# Designing a minibinder for a Nostocales PHB depolymerase family esterase

Target sequence: MSVEKRSHDTSNSSLPYIFSPANTNKPAPLVLFLHGAKDRGTDINVLLKWGFPLFVDSSASLPYVFVAPQLPEGQTWVDRAEDVIALLDHIIATHSIDPSRVIISGFSLGTAGAWHIAASYPGRFAGLVAISGRVYPKH

Starting binder: MIILRLGKYSFAVVIFAKDGIYVEVFKDGKEKIYKLKDGKLYEKKIDKVYKAKKNIKLPKTIEEAVELAIEILDLLKKLEK

Structure prediction before any mutation:
Amino acid sequence: MSVEKRSHDTSNSSLPYIFSPANTNKPAPLVLFLHGAKDRGTDINVLLKWGFPLFVDSSASLPYVFVAPQLPEGQTWVDRAEDVIALLDHIIATHSIDPSRVIISGFSLGTAGAWHIAASYPGRFAGLVAISGRVYPKH
Amino acid sequence: MIILRLGKYSFAVVIFAKDGIYVEVFKDGKEKIYKLKDGKLYEKKIDKVYKAKKNIKLPKTIEEAVELAIEILDLLKKLEK
Repeated sequence: MSVEKRSHDTSNSSLPYIFSPANTNKPAPLVLFLHGAKDRGTDINVLLKWGFPLFVDSSASLPYVFVAPQLPEGQTWVDRAEDVIALLDHIIATHSIDPSRVIISGFSLGTAGAWHIAASYPGRFAGLVAISGRVYPKH
Repeated sequence: MIILRLGKYSFAVVIFAKDGIYVEVFKDGKEKIYKLKDGKLYEKKIDKVYKAKKNIKLPKTIEEAVELAIEILDLLKKLEK
């Protein structure tokens, strides 16, 4: 209800995602959320069944922009890291985002993805929030 | 970058500040704060942040942890001025 279901398309790829606006017109923080392996697929509504995206969809008003892309079956966030960053750049360019308050977050598979992407694109994220995952700085 | 083991029900909030990386770990209703600098781990704090927020319950969900991370970022920005 409160979230939007979008797709960020380039000539070579498509990345579906959930979007929720911030409750302010001032430049807002952005939270990028990376789901776990069980939520991969072609049905974006799977993301809204539980966890952080369900919380966002159930919320009337949040002080941050929320963005949660969906992986297709058989892929990892390492495979799609460039597409995730392209999505992030698109949202920053088309909405009022404070780029010094971009937070990447994840669950399980998404925790590993969050670390990989934050390490691979230094300076793009102000923070990382993770649950139920191993954290390995190796990139 | 330091390897932190997230327990099955633990949360970590990692803040990339210009003076280093701050890590807050929440486990079993307890918290510890570390600062990583020059490849060494210090038990350090963003004491002003946590004193101001000490009556706020520890996050039990990722969304509560995200809200806390945003508040920490905002406070750190004020301290830089």

All structures and effects on binding described here are computed predictions, not measurements.

## Variant 1

How would you describe the impact of the binder substitutions I46P/L73I on binding?

Negligible, the prediction suggests, so the starting design remains the parent sequence. Loop position 46 has no steady target contact as either residue. In the binder's helix, L73 rests against the target's R101, I103 and A126, and isoleucine keeps all but I103.

The binder also shifts. Its second strand loses the backbone hydrogen bond from A12 to target A130, while M1 and I3 in its first strand bond to target A130 and L128. This exchange brings no clear predicted advantage.

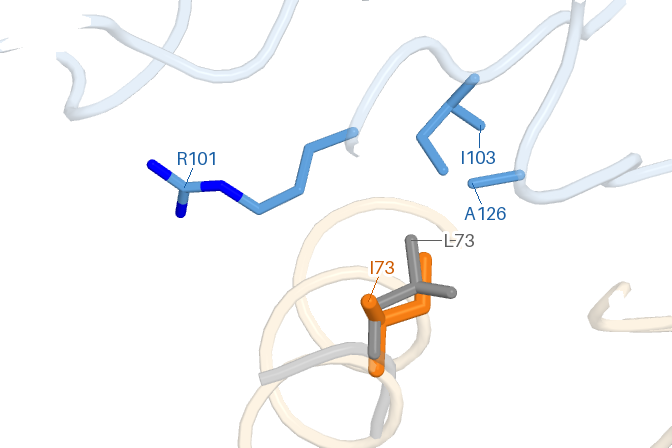
Binder L73I beside target R101, I103 and A126, with the old side chain gray, the new one orange and target residues blue. Throughout, dashed lines are the polar contacts of just the one model drawn; only those that persist from model to model count as bonds in the text.

## Variant 2

Does L4K/L6I/V66R/L73S improve, impair or maintain binding?

It likely impairs it. No reliable bound arrangement is predicted, and the parent sequence stays. Binder V66 sits among the target's V31, F52 and V129, a greasy patch that offers little to a long, charged arginine. Serine at 73 also removes much of a packing side chain. Either could explain the decline, though the first strand changes too, where L4 grazes target V135 and L6 lies against target A130.

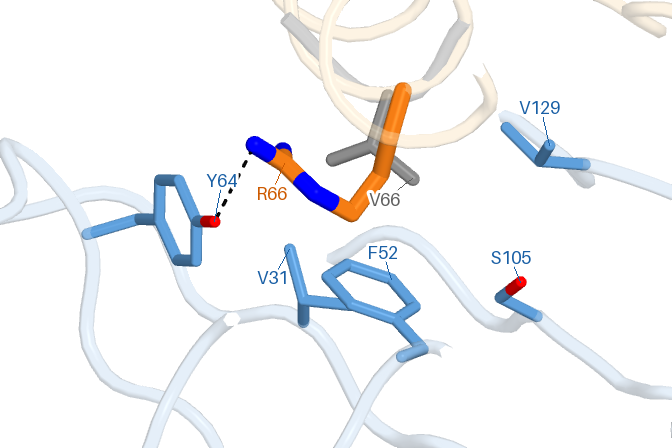
Binder V66R with target V31, F52, Y64, S105 and V129.

## Variant 3

Before I2Y/I3L/A65L/K77L goes on an order sheet, does it hurt binding?

Yes, predicted binding suffers, and the substitutions are dropped. The model cannot place this binder with confidence. In the parent, K77 forms a salt bridge with target D98 and a hydrogen bond with target S100, neither of which a leucine side chain can make. Binder I3 nestles against target V135 and Y136, A65 just reaches target V129, and I2 has no steady partner. Lost polar contacts and crowding by larger side chains are both plausible causes.

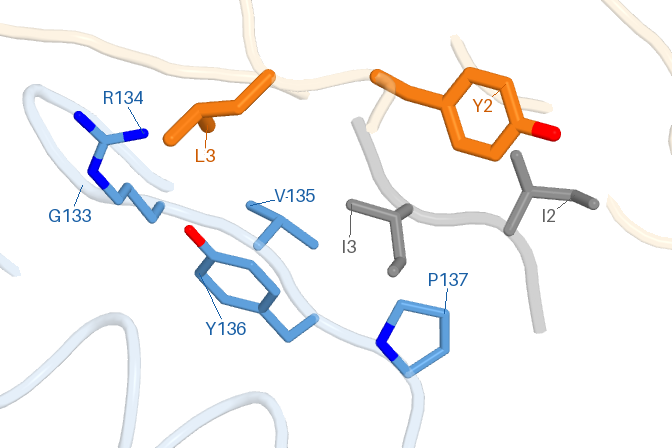
Binder I3L and I2Y, laid onto the parent's pose, near target R134, V135, Y136 and P137.

## Variant 4

Does I3T/V14A/F16L make the binder hold the target better?

No, predicted binding stays about the same, and the parent sequence is kept. The binder moves, and all three positions lose their contacts. I3 leaves target V135 and Y136, V14 leaves target W115 and L128, and F16 leaves target A126 through L128. Backbone hydrogen bonds from positions 14 and 16 go as well. That so much can disappear at little cost suggests that this strand arrangement contributes little.

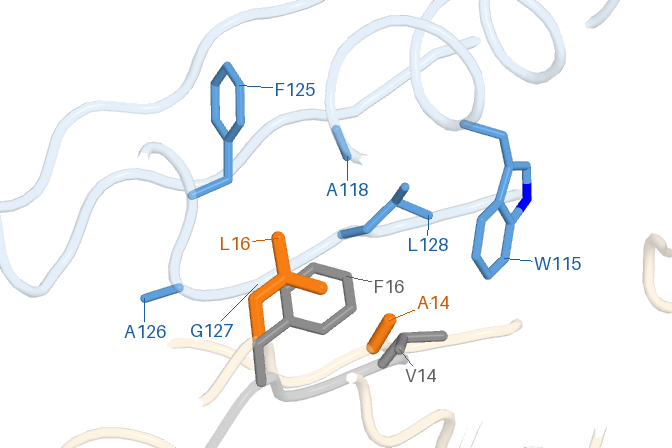
Binder F16L and V14A with target W115, A126, G127 and L128.

## Variant 5

What impact would you expect G7S/I62Q to have on binding?

Strongly positive, by prediction, and this becomes the parent sequence. Binder I62 lies against target F33, F52, V129 and I131. Glutamine keeps F52 and I131, and its amide adds hydrogen bonds to target S105 and the backbone of G106, polar groups beside the hydrophobic patch. Binder G7 brushes target S132, whereas S7 has no steady contact.

The first strand again takes over from the second: binder M1 and I3 pair with the backbone of target A130 and L128, and I2 meets target V129. Those contacts also appear in variant 1 without a gain, so they cannot be the whole explanation.

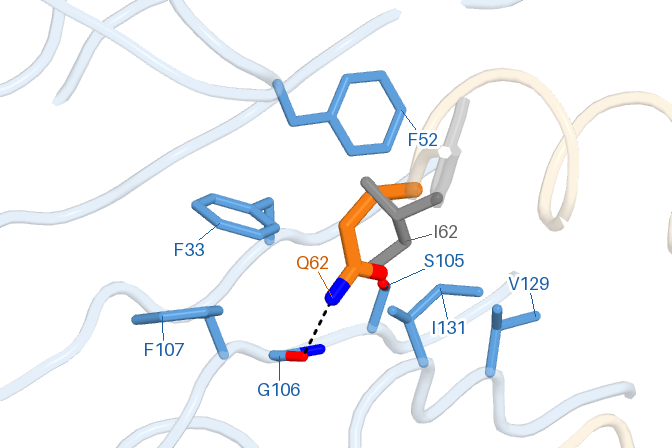
Binder I62Q among target F33, F52, S105, G106, V129 and I131.

## Variant 6

Is Y9N/Q62I likely to improve, impair or maintain binding?

It is predicted to maintain it, and the parent sequence stands. Binder position 9 has no steady contact either way. Restoring isoleucine at 62 gives up the hydrogen bonds to target S105 and G106 and leaves packing against target F33 and F52. The site apparently accepts either chemistry. This hints that S7, perhaps by restricting a flexible backbone, matters more to the previous gain than its lack of contacts suggests.

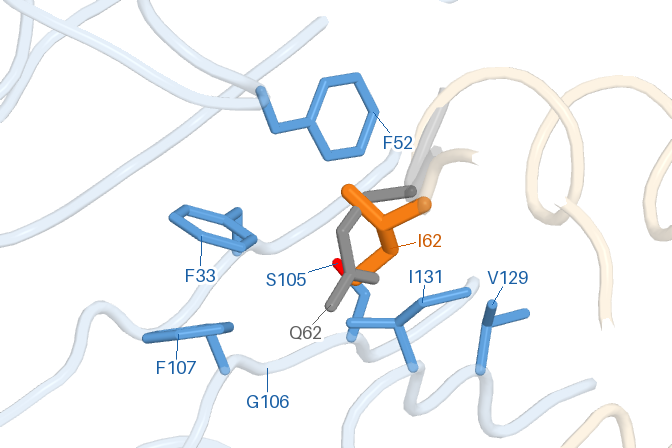
Binder Q62I with target F33, F52, S105, G106 and I131.

## Variant 7

Would ordering L4Q/R5F/V13W mean giving up any binding?

Yes, predicted binding suffers badly, with no dependable placement on the target. The parent sequence is retained. Binder R5 makes a backbone hydrogen bond with target A126, and L4 lightly touches target A126 and G127. V13 has no steady target contact. Phenylalanine could make the same backbone bond, so the trouble may lie in fitting two bulky rings into the binder's sheet or in losing the hydrophobic L4.

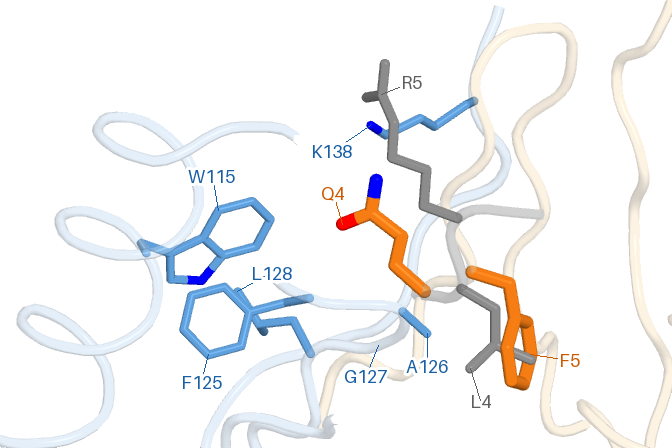
Binder L4Q and R5F, laid onto the parent's pose, near target W115, A126, G127 and L128.

## Variant 8

Does I3H/R5L make the binder bind better?

No, it is predicted to bind worse and is set aside. Binder I3 rests on target W115 and pairs with the backbone of target L128, but histidine only skims target P137. L5 lacks the bond that R5 makes to target A126. The binder shifts, M1 and I2 lose their partners, and V14 pairs with target L128 again. At least one of I3 and R5 therefore seems to help hold the first strand in place.

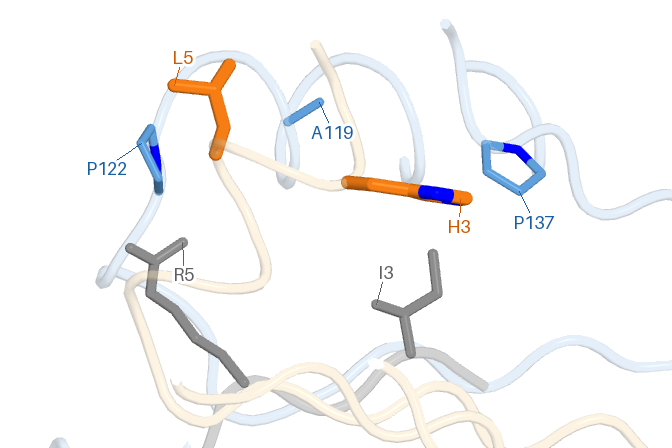
Binder I3H and R5L, with the parent laid onto the new pose, near target A119, P122 and P137.

## Variant 9

How would you describe the effect of F26Y/Q62P on binding?

Strongly negative, most likely. The prediction yields no convincing complex, and the parent sequence continues. Binder F26 has no steady target contact, while Q62 reaches target F52, S105, G106 and I131. Both glutamine and isoleucine serve at 62, so lost hydrogen bonds alone are an unlikely cause. Proline may fill the site poorly or distort the start of the helix, although F26Y could contribute.

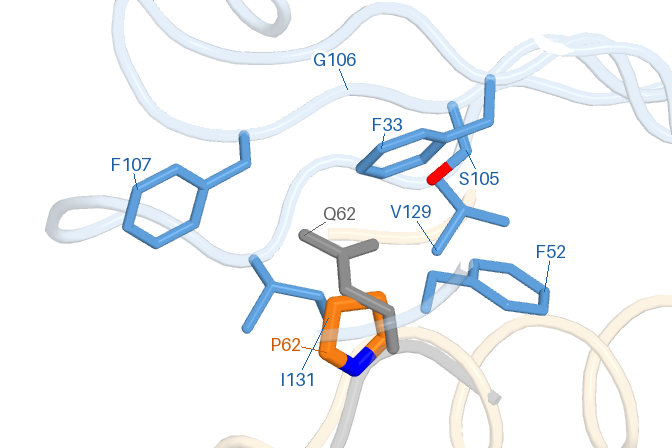
Binder Q62P with target F52, S105, G106 and I131.

## Variant 10

Will Y50M/L58P/V66H/I70Q improve, impair or maintain binding?

It is predicted to impair it severely, leaving the binder's position uncertain, so nothing is carried forward. Binder V66 fits against target V31, F52 and V129, and I70, one helical turn along, against target P29 and Y64. Histidine and glutamine make this hydrophobic face more polar, a likely cost that echoes variant 2. Binder Y50 has no steady contact and L58 only brushes target I131, but replacing them could disturb the fold.

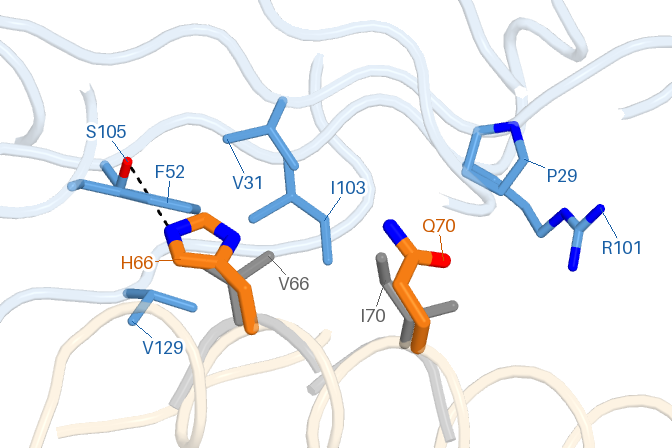
Binder V66H and I70Q with target P29, V31, F52, I103 and V129.

## Variant 11

Before K45G/V49T/K77R is ordered, does it hurt binding?

No, it is predicted to help, and it becomes the parent sequence. Binder positions 45 and 49 make no steady target contact before or after. Like lysine, R77 hydrogen-bonds to target S100 and its backbone, and the broader side chain also packs against that serine. Binder P59 meanwhile loses target I131. The closer fit at 77 may help, but its share cannot be separated from the other two substitutions.

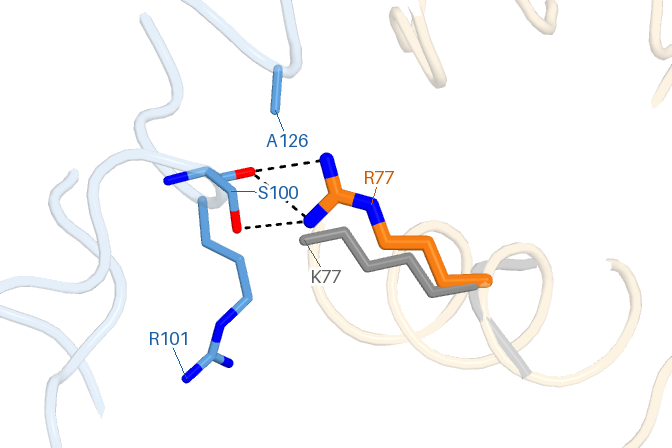
Binder K77R with target S100, R101 and A126.

## Variant 12

Does F11R/V23I/I33R/L58V give better binding?

Yes, predicted binding goes up, and this is the new parent sequence. None of the four binder positions touches the target steadily, before or after. Binder R77 even loses its packing and one hydrogen bond with target S100. The contacts do not explain the gain, which might come from the binder's own fold or surface.

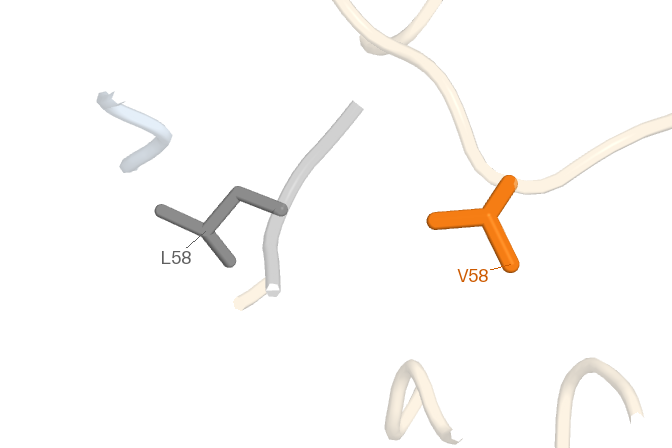
Binder L58V, with the parent laid onto the new pose and no target residue close enough to draw.

## Variant 13

What is the impact of L68V/K78E on binding?

Positive, most likely, and the parent sequence takes on both substitutions. They lie in the binder's helix, and neither position makes a steady target contact. Nearby, binder I70 regains its packing against target I103. A smaller side chain at 68 or the charge reversal at 78 may adjust how the helix sits, but this is an inference.

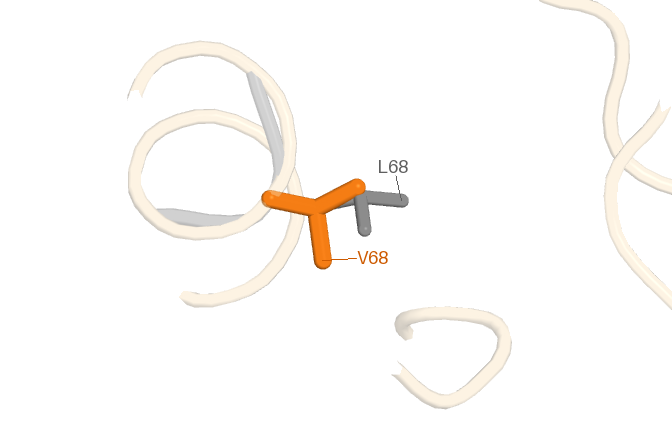
Binder L68V, with no target residue close enough to draw.

## Variant 14

Does L4D/E63R/E67G/L73I improve, impair or maintain binding?

It likely impairs it greatly. No trustworthy pose emerges, and the parent sequence holds. Binder L73 contacts target R101 and A126, but L73I is tolerated in variant 1, albeit in an earlier parent, which points toward the other three. L4D puts a charge beside target A126 and G127. E63R reverses the charge of a residue lying on target F52 and F55. E67G, at the edge of target Y64, introduces a glycine that may loosen the helix.

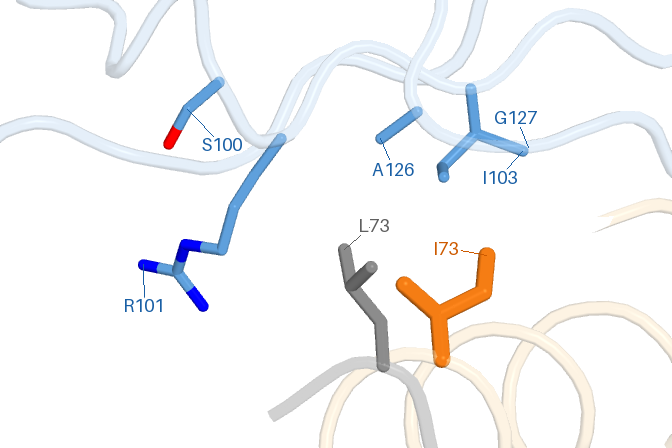
Binder L73I with target S100, R101, I103, A126 and G127.

## Variant 15

If M1G/P59Y/L73E/D74W goes on the order sheet, does binding suffer?

Yes, heavily, according to the prediction, which finds no settled binding position. The parent sequence is unchanged. Binder M1 lies on target W115 and pairs with the backbone of target A130, and glycine has no side chain to cover the tryptophan. D74W removes the salt bridge to target R101, while L73E puts a charge against target A126. Binder P59 has no steady contact. Several of these changes could add up.

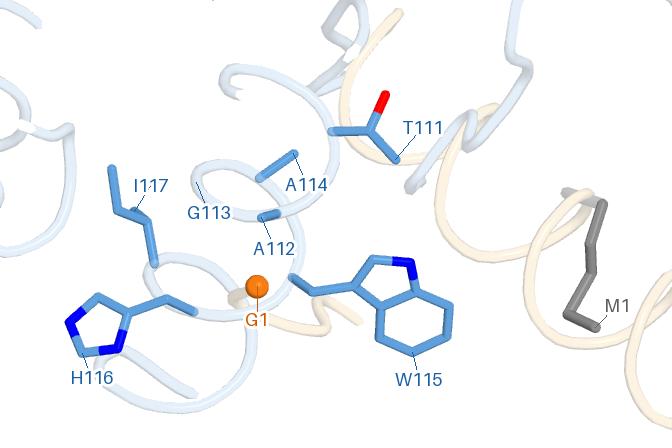
Binder M1G, laid onto the parent's pose, near target W115 and its neighbors.

## Variant 16

Does Y9N/K18E/I46S make the binder bind better?

No, predicted binding is about level, so the parent sequence stays. All three positions lie in binder loops and lack steady target contacts in either form. These loops appear to tolerate smaller polar residues and a charge reversal.

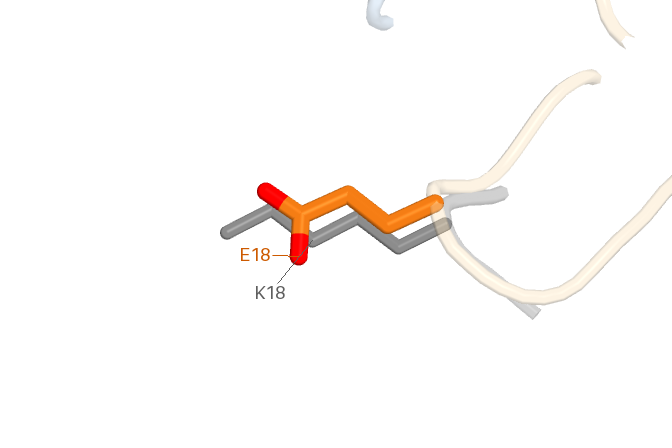
Binder K18E, with no target residue close enough to draw.

## Variant 17

How would you describe the impact of L4V/E63P on binding?

Negative, most likely, and the pair is not kept. Binder V4 grazes target A126 and G127 just as leucine does, and P63 still lies against target F52 and F55. The contacts therefore do not account for the decline. Proline may alter the first turn of the helix, or valine may support the binder's sheet less well.

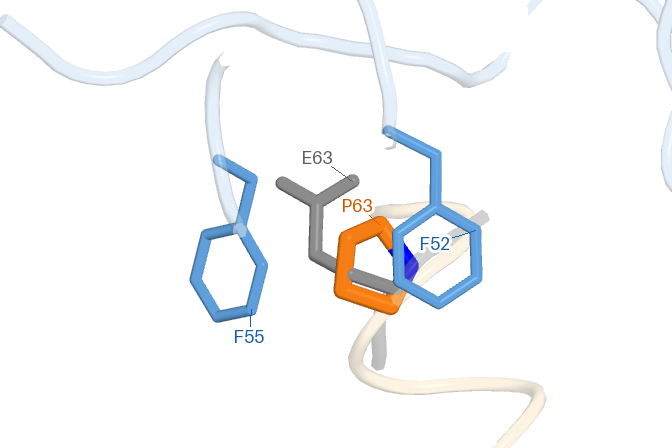
Binder E63P with target F52 and F55.

## Variant 18

Would you expect K40I/T61N to improve, impair or maintain binding?

It likely maintains it, and the parent sequence is retained. Binder position 40 lies in a strand, and 61 in the loop just before the helix. Neither gains or loses a steady target contact, consistent with the small difference.

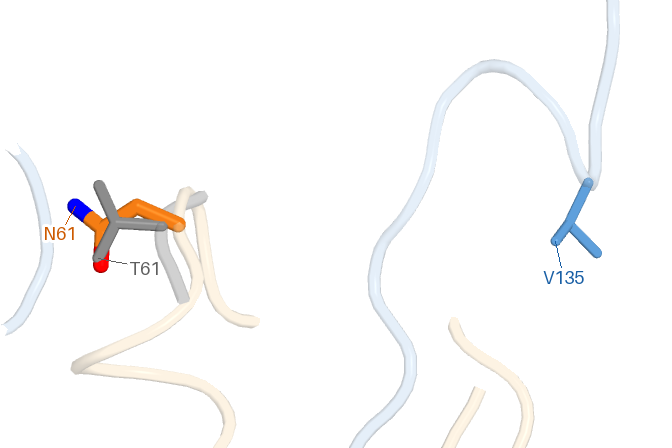
Binder T61N near target V135.

## What the predictions favor for this target

The best design is variant 13, which carries the substitutions from variants 5, 11 and 12 as well as its own. Its interface is modelled with confidence, and its predicted binding is far better than the starting design's.

Final binder: MIILRLSKYSRAVVIFAKDGIYIEVFKDGKEKRYKLKDGKLYEKGIDKTYKAKKNIKVPKTQEEAVEVAIEILDLLRELEK

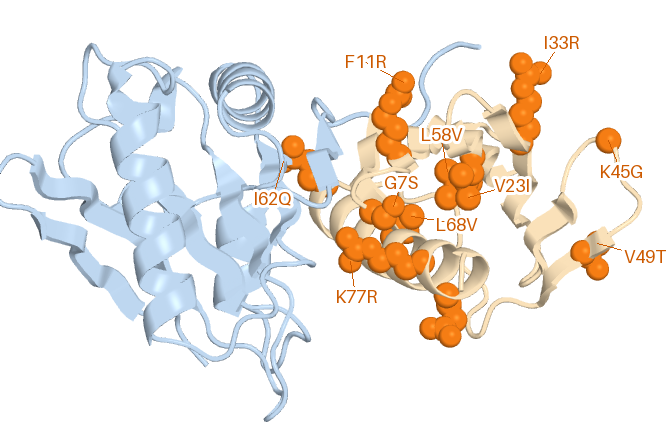
The final complex, with the target pale blue, the binder pale orange and side chains that differ from the start as orange spheres.

The predictions favor a binder that offers both a strand edge and a helix. In the first strand, binder M1, I3 and R5 pair with the backbone of target A130, L128 and A126. Hydrophobic side chains suit positions 1 to 3, with M1 and I3 covering target W115 and I2 meeting target V129. Binder R5 also rests on target G123 and A126, and F16 on target I131.

The helix does best with aliphatic residues along its middle: V66 against target V31, F52 and V129, I70 against target P29, Y64 and I103, and leucine or isoleucine at 73 against target R101 and A126. At its start, binder E63 lies on target F52 and F55, and Q62 bonds to the backbone of target G106 and I131, though isoleucine does about as well. At its far end, the favored design has an acidic D74 for target R101 and a long hydrogen-bond donor, R77, for the backbone of target S100.

The predictions argue against polar or charged residues at binder positions 66, 70 and 73, proline at 62 or 63, loss of the polar groups at 74 and 77, and disruption of the first strand. Each warning comes from combined substitutions, so none is established alone. Positions away from the target also deserve attention, since some predicted gains arise without any substitution at the interface.